The surface covered by this nanobody (VHH) spans two helical stretches of its target and the loops beside them, mixing exposed hydrophobic side chains with lysine, arginine and polar groups. The target is an HTH cro/C1-type domain-containing protein from an Alphaproteobacteria bacterium. Structures and binding effects here are all predictions from scoring modelled interfaces, not measurements.

Target sequence: MTDEDLAAQVASNSDAALLPVEIDVKAIRATSNLSQVKFARMFGIKPATLRNWEQGRTTPEGPARALLTIIKNDPEAAFKALQITTRS

Starting nanobody: QVQLQESGGGLVQAGGSLRLSCAASGRTDDILDMGWFRQAPGKEREFVAAIFLDIGITNYADSVKGRFTISRDNAKNTVYLQMNSLKPEDTAVYYCAARVTFTGPGEYDYWGQGTQVTVSS

Computed backbone of the complex, before any changes:
């Protein structure tokens, strides 16, 4: 907890109050048992970007939010999809 | 950086079993997942099974589900393929593969030289 000014800023932004809860990227990665480096390599994320997400400096956007949501909701399906070989 | 050595292939009668091993050496800490592919004469190489080394999630081709089991021993940097209820259609060269970076579905960075499995009727 820093101060009441932060809470007031969030409350005064009515559109922010309607936004989805922040994605807990660190928790999602923890369920995979992967280091930041391995998780980044597995899912094609720049390591610095992943670090910034986990530190709360930036938030996942667009396709990254969708990917992380899939991993959170069904990690088995997400990981298996990376192994599926297309017919040649 | 990563070397893969398969072993355990051979000749076996239909209904029999074999256990393949794939030992990884080199920079093995970077490996994300390992798997097995096979190629019969005159056919394209096909996916058999794979396992993510850290999380343990496995994946199997439909043709081997219920008959083959992939497992890992991370302390030995080795994966195993237990092949039960073997059929002549399982005859192929079996290749071990390892991935350190995702470049696409089914794209693996390192490959072994292969081990022959022959299932006689």
């Amino acid at each position: 907890m820093t101060d009441e000014d932060l809470a007031a800023q969030v409350a005064s932004n009515s559109d922010a109050a309607l936004l989805p809860v922040e994605i807990d990227v660190k928790a999602i990665r923890a369920t995979s048992n992967l280091s930041q480096v391995k998780f980044a390599r597995m899912f094609g994320i720049k390591p610095a970007t992943l670090r910034n997400w986990e530190q709360g400096r930036t938030t996942p956007e667009g396709p990254a939010r969708a990917l992380l949501t899939i991993i959170k909701n069904d990690p088995e399906a997400a990981f298996k999809a990376l192994q599926i070989t297309t017919r040649s | 950086q990563v070397q893969l050595q398969e072993s355990g292939g051979g000749l076996v009668q239909a209904g029999g079993s074999l256990r393949l091993s794939c030992a990884a050496s080199g920079r093995t800490d970077d490996i994300l997942d390992m798997g097995w592919f096979r190629q019969a004469p005159g056919k394209e190489r096909e996916f058999v099974a794979a396992i993510f080394l850290d999380i343990g999630i496995t994946n199997y081709a439909d043709s081997v589900k219920g008959r083959f089991t992939i497992s890992r021993d991370n302390a030995k940097n080795t994966v195993y393929l237990q092949m039960n209820s073997l059929k002549p259609e399982d005859t192929a060269v079996y290749y071990c593969a390892a991935r350190v970076t995702f470049t696409g579905p089914g794209e693996y960075d390192y490959w072994g030289q292969g081990t022959q499995v022959t299932v006689s009727s």

Numbering runs sequentially along each chain, not by an antibody scheme. At the start, the binder's CDR1 lies along target Lys38, Arg41 and Met42. CDR2 reaches from target Ser32 to Phe79 and Gln83, and CDR3 meets target Arg41, Met42 and Leu82. Every substitution is in the binder, and each mutant is compared with the parent sequence, the best design up to that point.

Q: What does T58I/R99Q, in CDR2 and CDR3, do?

A: It is predicted to impair binding severely. Binder Arg99 hydrogen-bonds to the backbone of target Leu82, while the shorter, neutral glutamine finds no lasting partner. Binder Asp54 also loses its backbone hydrogen bond to target Asn33. Position 58 only grazes target Lys80 with either side chain, so losing arginine is the likelier cause, though the two changes are not separated.

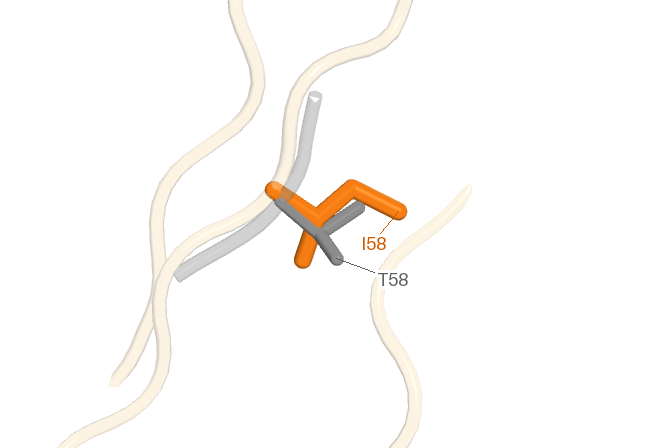
T58I, with no target residue near enough to draw; in close-ups, old side chains are gray, new ones orange and target residues blue. Throughout, dashed lines are the polar contacts of just the one model drawn; the text follows the consensus of the predictions, so the two can differ.

Q: How does L32P/V100T, in CDR1 and CDR3, fare?

A: It scores far below the parent sequence. Binder Leu32 normally rests against target Lys38, Arg41 and Met42, and the backbone of binder Val100 hydrogen-bonds to that same arginine. The mutant cannot be placed reliably on the target. Proline restricts the backbone and may distort CDR1, but that is an inference.

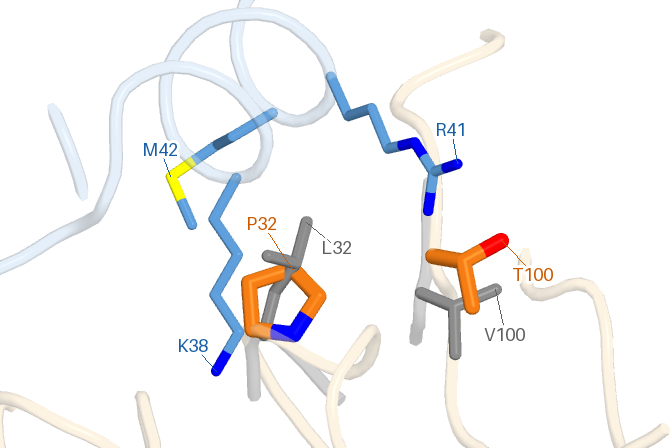
L32P/V100T beside target Lys38, Arg41 and Met42.

Q: What follows from D30L in CDR1?

A: Predicted binding is essentially unchanged, and the parent sequence stays. Binder Asp30 makes a salt bridge and a backbone hydrogen bond with target Arg41. Leucine gives up the charge pair but keeps the backbone bond. The salt bridge therefore seems to add little, as is common when water competes for the charges.

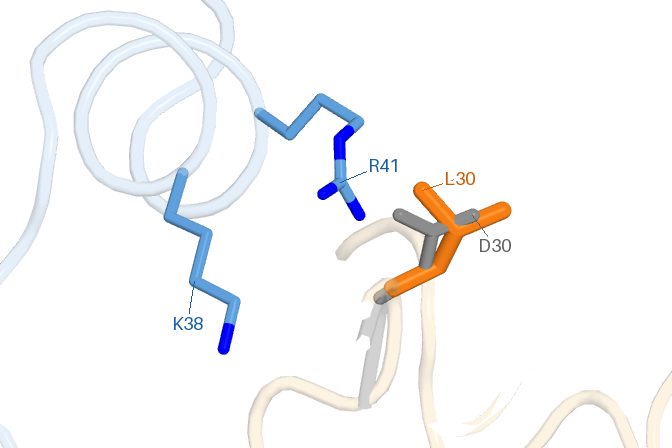
D30L beside target Lys38 and Arg41.

Q: Does P105T in CDR3 make a difference?

A: It scores level with the parent sequence and is not adopted. Binder Pro105 only brushes target Ala81, Leu82 and Ile84, so little is lost when threonine makes no persistent contact. The salt bridge from binder Asp30 to target Arg41 also disappears, again without evident cost.

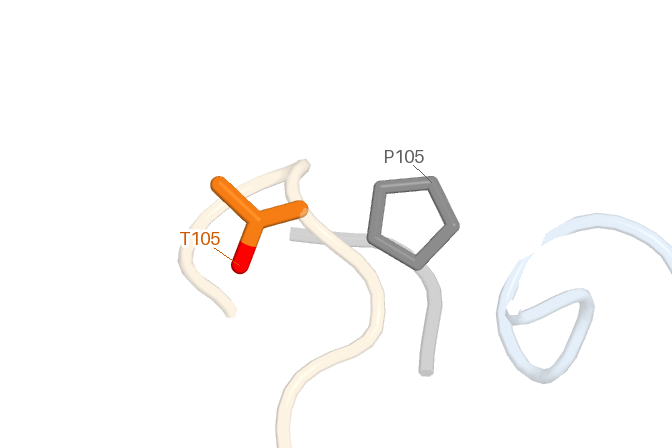
P105T, with the old binder laid onto the new pose and no target residue near enough to draw.

Q: What happens with L32I/V100T?

A: This mutant underperforms in silico. Binder Ile32 retains the leucine's contacts with target Lys38 and Met42 but not Arg41. Binder Thr100 lacks valine's backbone hydrogen bond to that arginine, and binder Asp30 loses its own. A looser hold on target Arg41 plausibly explains the drop. Since V100T is common to both, the steeper fall of L32P/V100T suggests that proline is less tolerated than isoleucine.

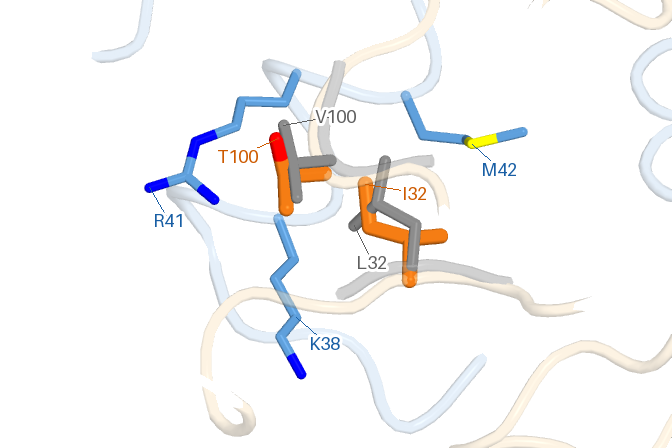
L32I/V100T beside target Lys38, Arg41 and Met42.

Q: How does I57A/F102E, in CDR2 and CDR3, compare?

A: It is predicted to diminish binding drastically. In the parent sequence, binder Ile57 lies against target Glu76, Phe79 and Lys80. Binder Phe102 covers target Met42 and Leu82 and shares a backbone hydrogen bond with Arg41. No dependable arrangement emerges for the mutant. Shrinking one hydrophobic side chain and charging another probably removes too much nonpolar contact.

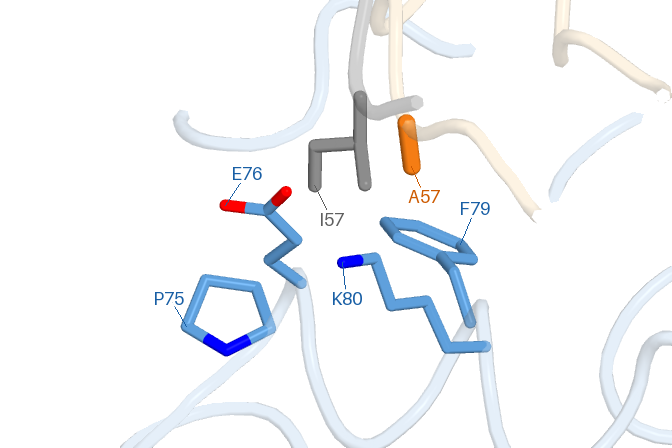
I57A beside target Pro75, Glu76, Phe79 and Lys80.

Q: And I55A/F102L?

A: It scores below the parent sequence. Binder Ile55 touches target Ser32 and Phe79, whereas alanine reaches only Ser32. Binder Leu102 still covers target Met42 and Leu82 but lacks the backbone bond to Arg41, and the binder's Asp30 salt bridge goes too. Both side chains stay nonpolar, so the loss may reflect reduced size or altered shape at either position.

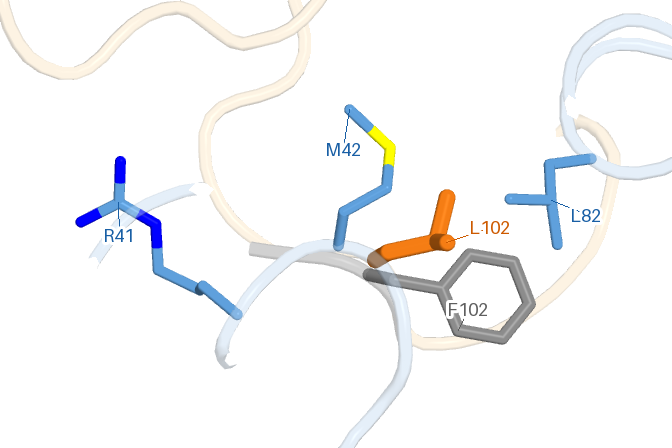
F102L beside target Arg41, Met42 and Leu82.

Q: What is the effect of F52L/G106D, in CDR2 and CDR3?

A: The pair is predicted to impair binding. Binder Phe52 spans target Met42, Phe79 and Gln83, and the smaller leucine no longer reaches Met42. Binder Asp106 leans on target Thr85, which glycine only skims, and binder Ile55 picks up target Leu34. However, the backbone bonds from binder Ile31 to target Lys38 and from binder Asp54 to target Asn33 vanish. Leucine may be too small to bridge the helices, although aspartate could share the blame.

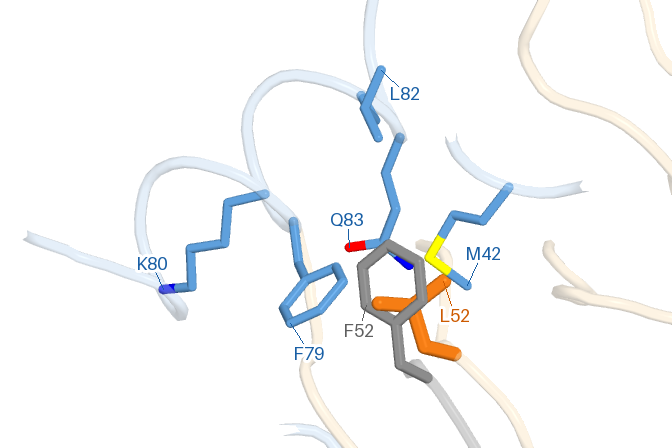
F52L beside target Met42, Phe79, Lys80, Leu82 and Gln83.

Q: What is the effect of F52W/G106N?

A: The pair is predicted to improve binding and becomes the parent sequence. Binder Trp52 keeps phenylalanine's contacts, adds target Leu82 and hydrogen-bonds to the backbone of target Phe79, as its indole NH allows. Where glycine made only glancing contact, binder Asn106 settles against target Ile84 and Thr85, bonds to the Thr85 backbone and pairs backbone to backbone with Gln83. Binder framework residues Phe37 and Phe47 now meet target Ile84, and binder Asn59 gains a hydrogen bond to target Gln83. Both substitutions add plausible interactions, and neither can be credited alone.

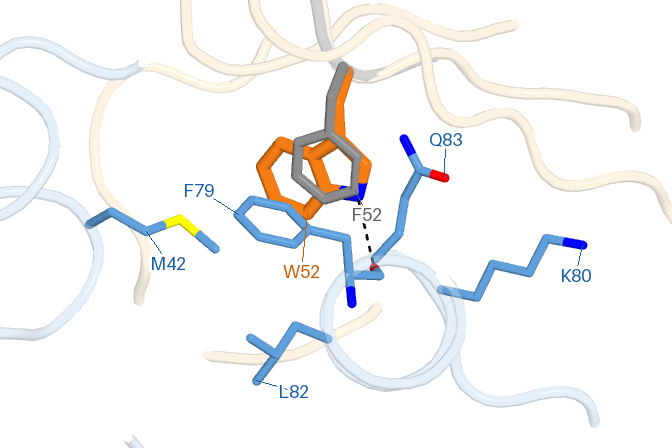
F52W beside target Met42, Phe79, Lys80, Leu82 and Gln83.

Q: How does Y108D in CDR3 fare?

A: It scores far below the new parent sequence. Binder Tyr108 has only fleeting contact with target Gln83, and aspartate holds none, yet the binder shifts position. Its Asp33 trades target Gln83 for Ile84, its Phe47 leaves Ile84, and its Asp54 loses the backbone bond to target Asn33. Direct contact cannot explain so large an effect, so the tyrosine may support the shape of CDR3.

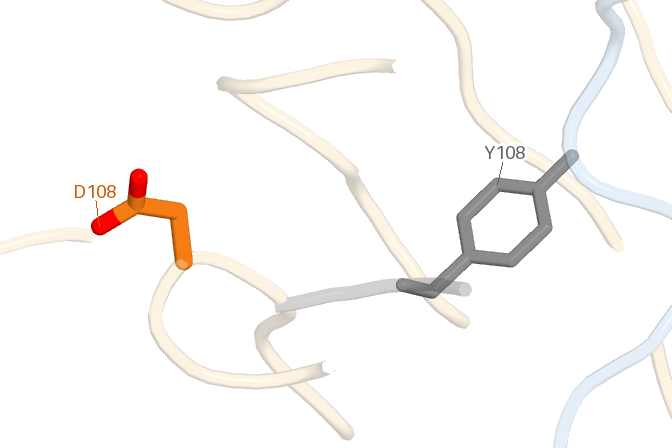
Y108D, with the old binder laid onto the new pose and no target residue near enough to draw.

Q: What comes of P105M/N106W?

A: The mutant underperforms badly in silico. In the current parent sequence, binder Pro105 nestles against target Leu82, Ile84 and Thr85, but methionine does not stay in contact. Binder Trp106 touches target Thr85 without asparagine's hydrogen bonds, and binder Phe37 parts from target Ile84. The larger side chains apparently fail to hold this turn against the target backbone.

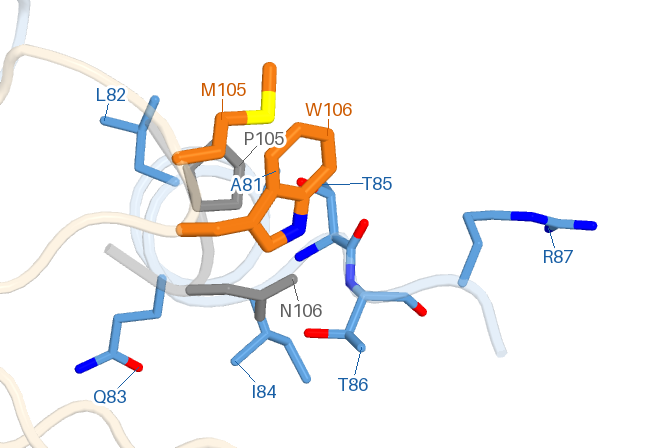
P105M/N106W beside the target stretch from Ala81 to Arg87.

Q: What about P105L/N106D?

A: It is predicted to diminish binding sharply. Binder Leu105 loses proline's contacts. Binder Asp106 still touches target Thr85, but a hydrogen bond to the Thr86 backbone replaces those to Gln83 and Thr85. Binder Phe37 again leaves target Ile84. Aspartate resembles asparagine in shape but is charged and lacks its side-chain hydrogen-bond donor. That may matter, as may the loss of proline's rigidity.

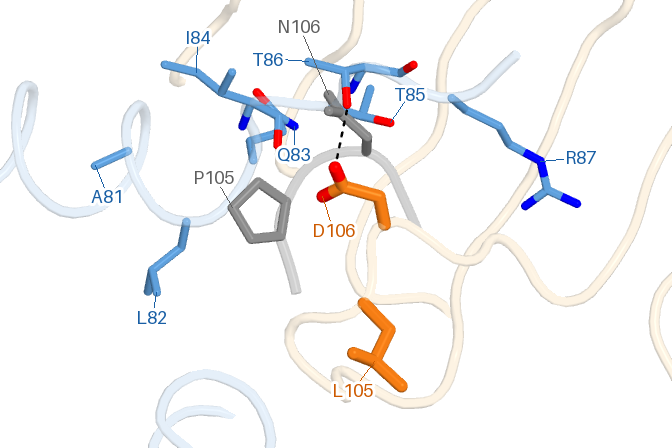
P105L/N106D beside the target stretch from Ala81 to Arg87.

Q: Where does I57G/P105V stand?

A: It scores well below the parent sequence, by a wide margin. Binder Val105 remains against target Leu82 and Ile84, exchanging Thr85 for Gln83. Binder Gly57, however, abandons isoleucine's contacts with target Glu76, Phe79 and Lys80, and binder Phe37 loses target Ile84. Removing the side chain at 57 looks the more damaging change, but valine is not tested alone.

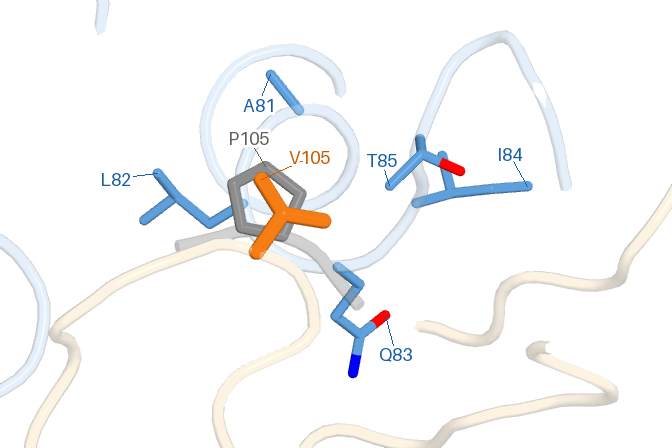
P105V beside the target stretch from Ala81 to Thr85.

Q: What does R99I do?

A: It is predicted to impair binding greatly. Binder Arg99 now hydrogen-bonds to the backbone of target Gln83, which an isoleucine side chain cannot do. Binder Ile31, Phe37 and Asp54 also lose interactions, and new ones in CDR2 do not compensate. With glutamine likewise making no lasting contact earlier, this position appears to need arginine's long reach to the target backbone.

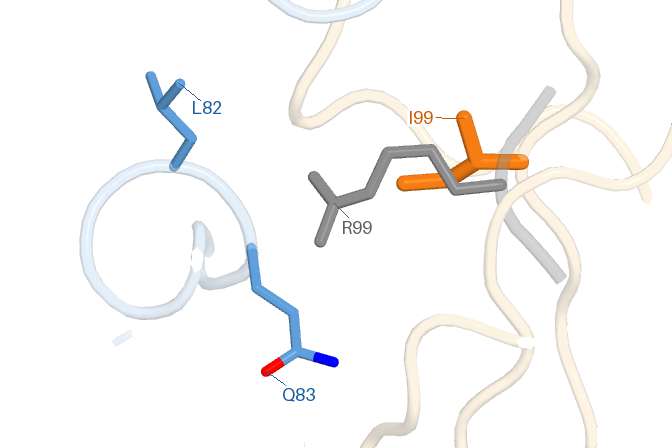
R99I beside target Leu82 and Gln83.

Q: How does I55R/I57L in CDR2 compare?

A: It underperforms heavily in silico. Binder Arg55 keeps target Phe79 and gains a hydrogen bond to the Thr31 backbone, but leaves Ser32. Binder Leu57 keeps target Glu76 and Lys80 but loses Phe79, while binder Asn59 drops its bond to target Gln83. The new hydrogen bond evidently does not offset the losses, suggesting that the isoleucines fit more snugly around target Phe79.

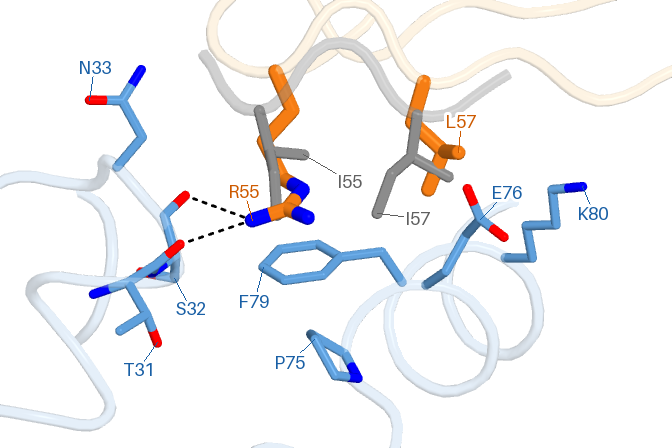
I55R/I57L beside target Thr31, Ser32, Asn33, Pro75, Glu76, Phe79 and Lys80.

Q: What happens with I31K in CDR1?

A: It scores far below the parent sequence. Binder Ile31 hydrogen-bonds to target Lys38 through its backbone, which lysine could in principle also do, yet the mutant's placement on the target is uncertain. The contacts do not explain this. Lysine might be repelled by target Lys38 and Arg41, or isoleucine might help organize the loop.

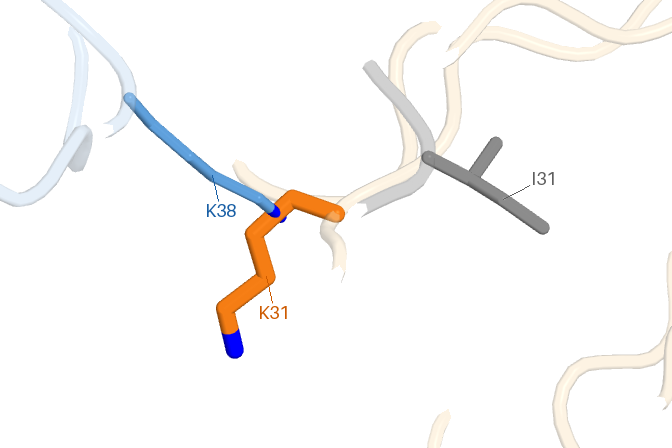
I31K beside target Lys38, with the mutant laid onto the earlier design's pose.

Q: What happens with F102Y in CDR3?

A: It is predicted to boost binding and is carried forward. Binder Tyr102 covers target Met42 and Leu82 as phenylalanine does, and adds a hydrogen bond to the Leu82 backbone, presumably through its hydroxyl. Binder Pro105 loses contact with that leucine. The gain belongs to this one substitution, probably because it adds a polar bond while preserving the ring.

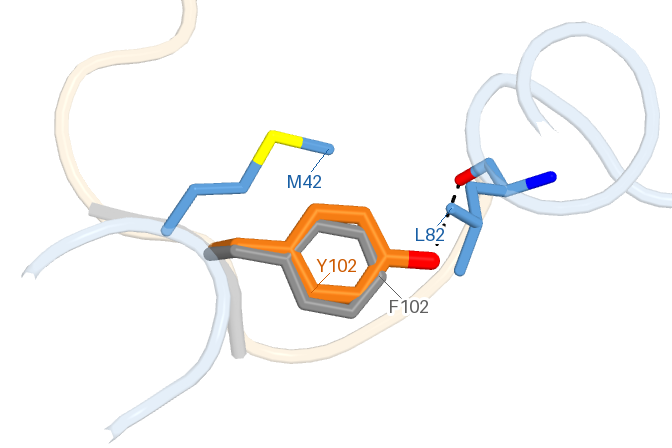
F102Y beside target Met42 and Leu82.

The best design overall carries F52W/F102Y/G106N. It far outperforms the starting nanobody in silico, and its interface is modelled with confidence.

Final nanobody: QVQLQESGGGLVQAGGSLRLSCAASGRTDDILDMGWFRQAPGKEREFVAAIWLDIGITNYADSVKGRFTISRDNAKNTVYLQMNSLKPEDTAVYYCAARVTYTGPNEYDYWGQGTQVTVSS

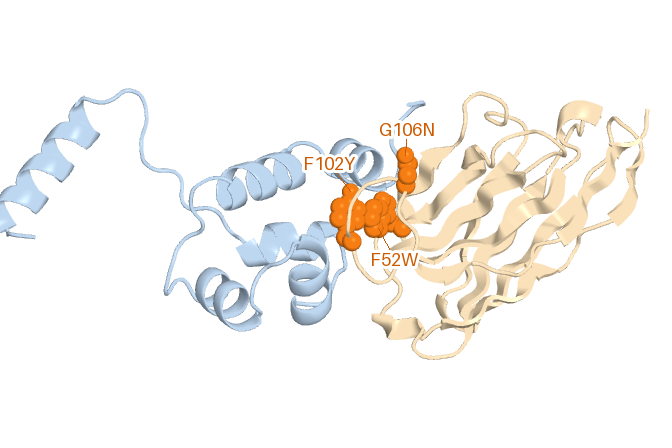
The final complex, with the target pale blue, the binder pale orange and the side chains that differ from the start as orange spheres.

Against this target, the predictions favor aromatic rings that can also donate a hydrogen bond: binder Trp52 and Tyr102 cover target Met42 and Leu82 while bonding to the backbones of Phe79 and Leu82, respectively. Around target Phe79, they favor keeping binder Ile55 and Ile57. Target Gln83 to Thr85 suits binder Arg99 and Asn106 as backbone partners, with Pro105 and framework Phe37 and Phe47 against target Ile84.

Along target Lys38 and Arg41, the predictions favor keeping binder Ile31, Leu32 and Val100, while the charge on binder Asp30 seems optional. Binder Tyr108 is worth preserving despite its slight contact. They argue against shrinking the hydrophobic side chains, introducing charge at binder positions 31, 55, 102 or 108, putting proline at 32, or replacing the Pro105–Asn106 turn with bulkier residues. Many of these preferences rest on paired substitutions, and the clearest single-position evidence is for Ile31, Arg99, Tyr102 and Tyr108.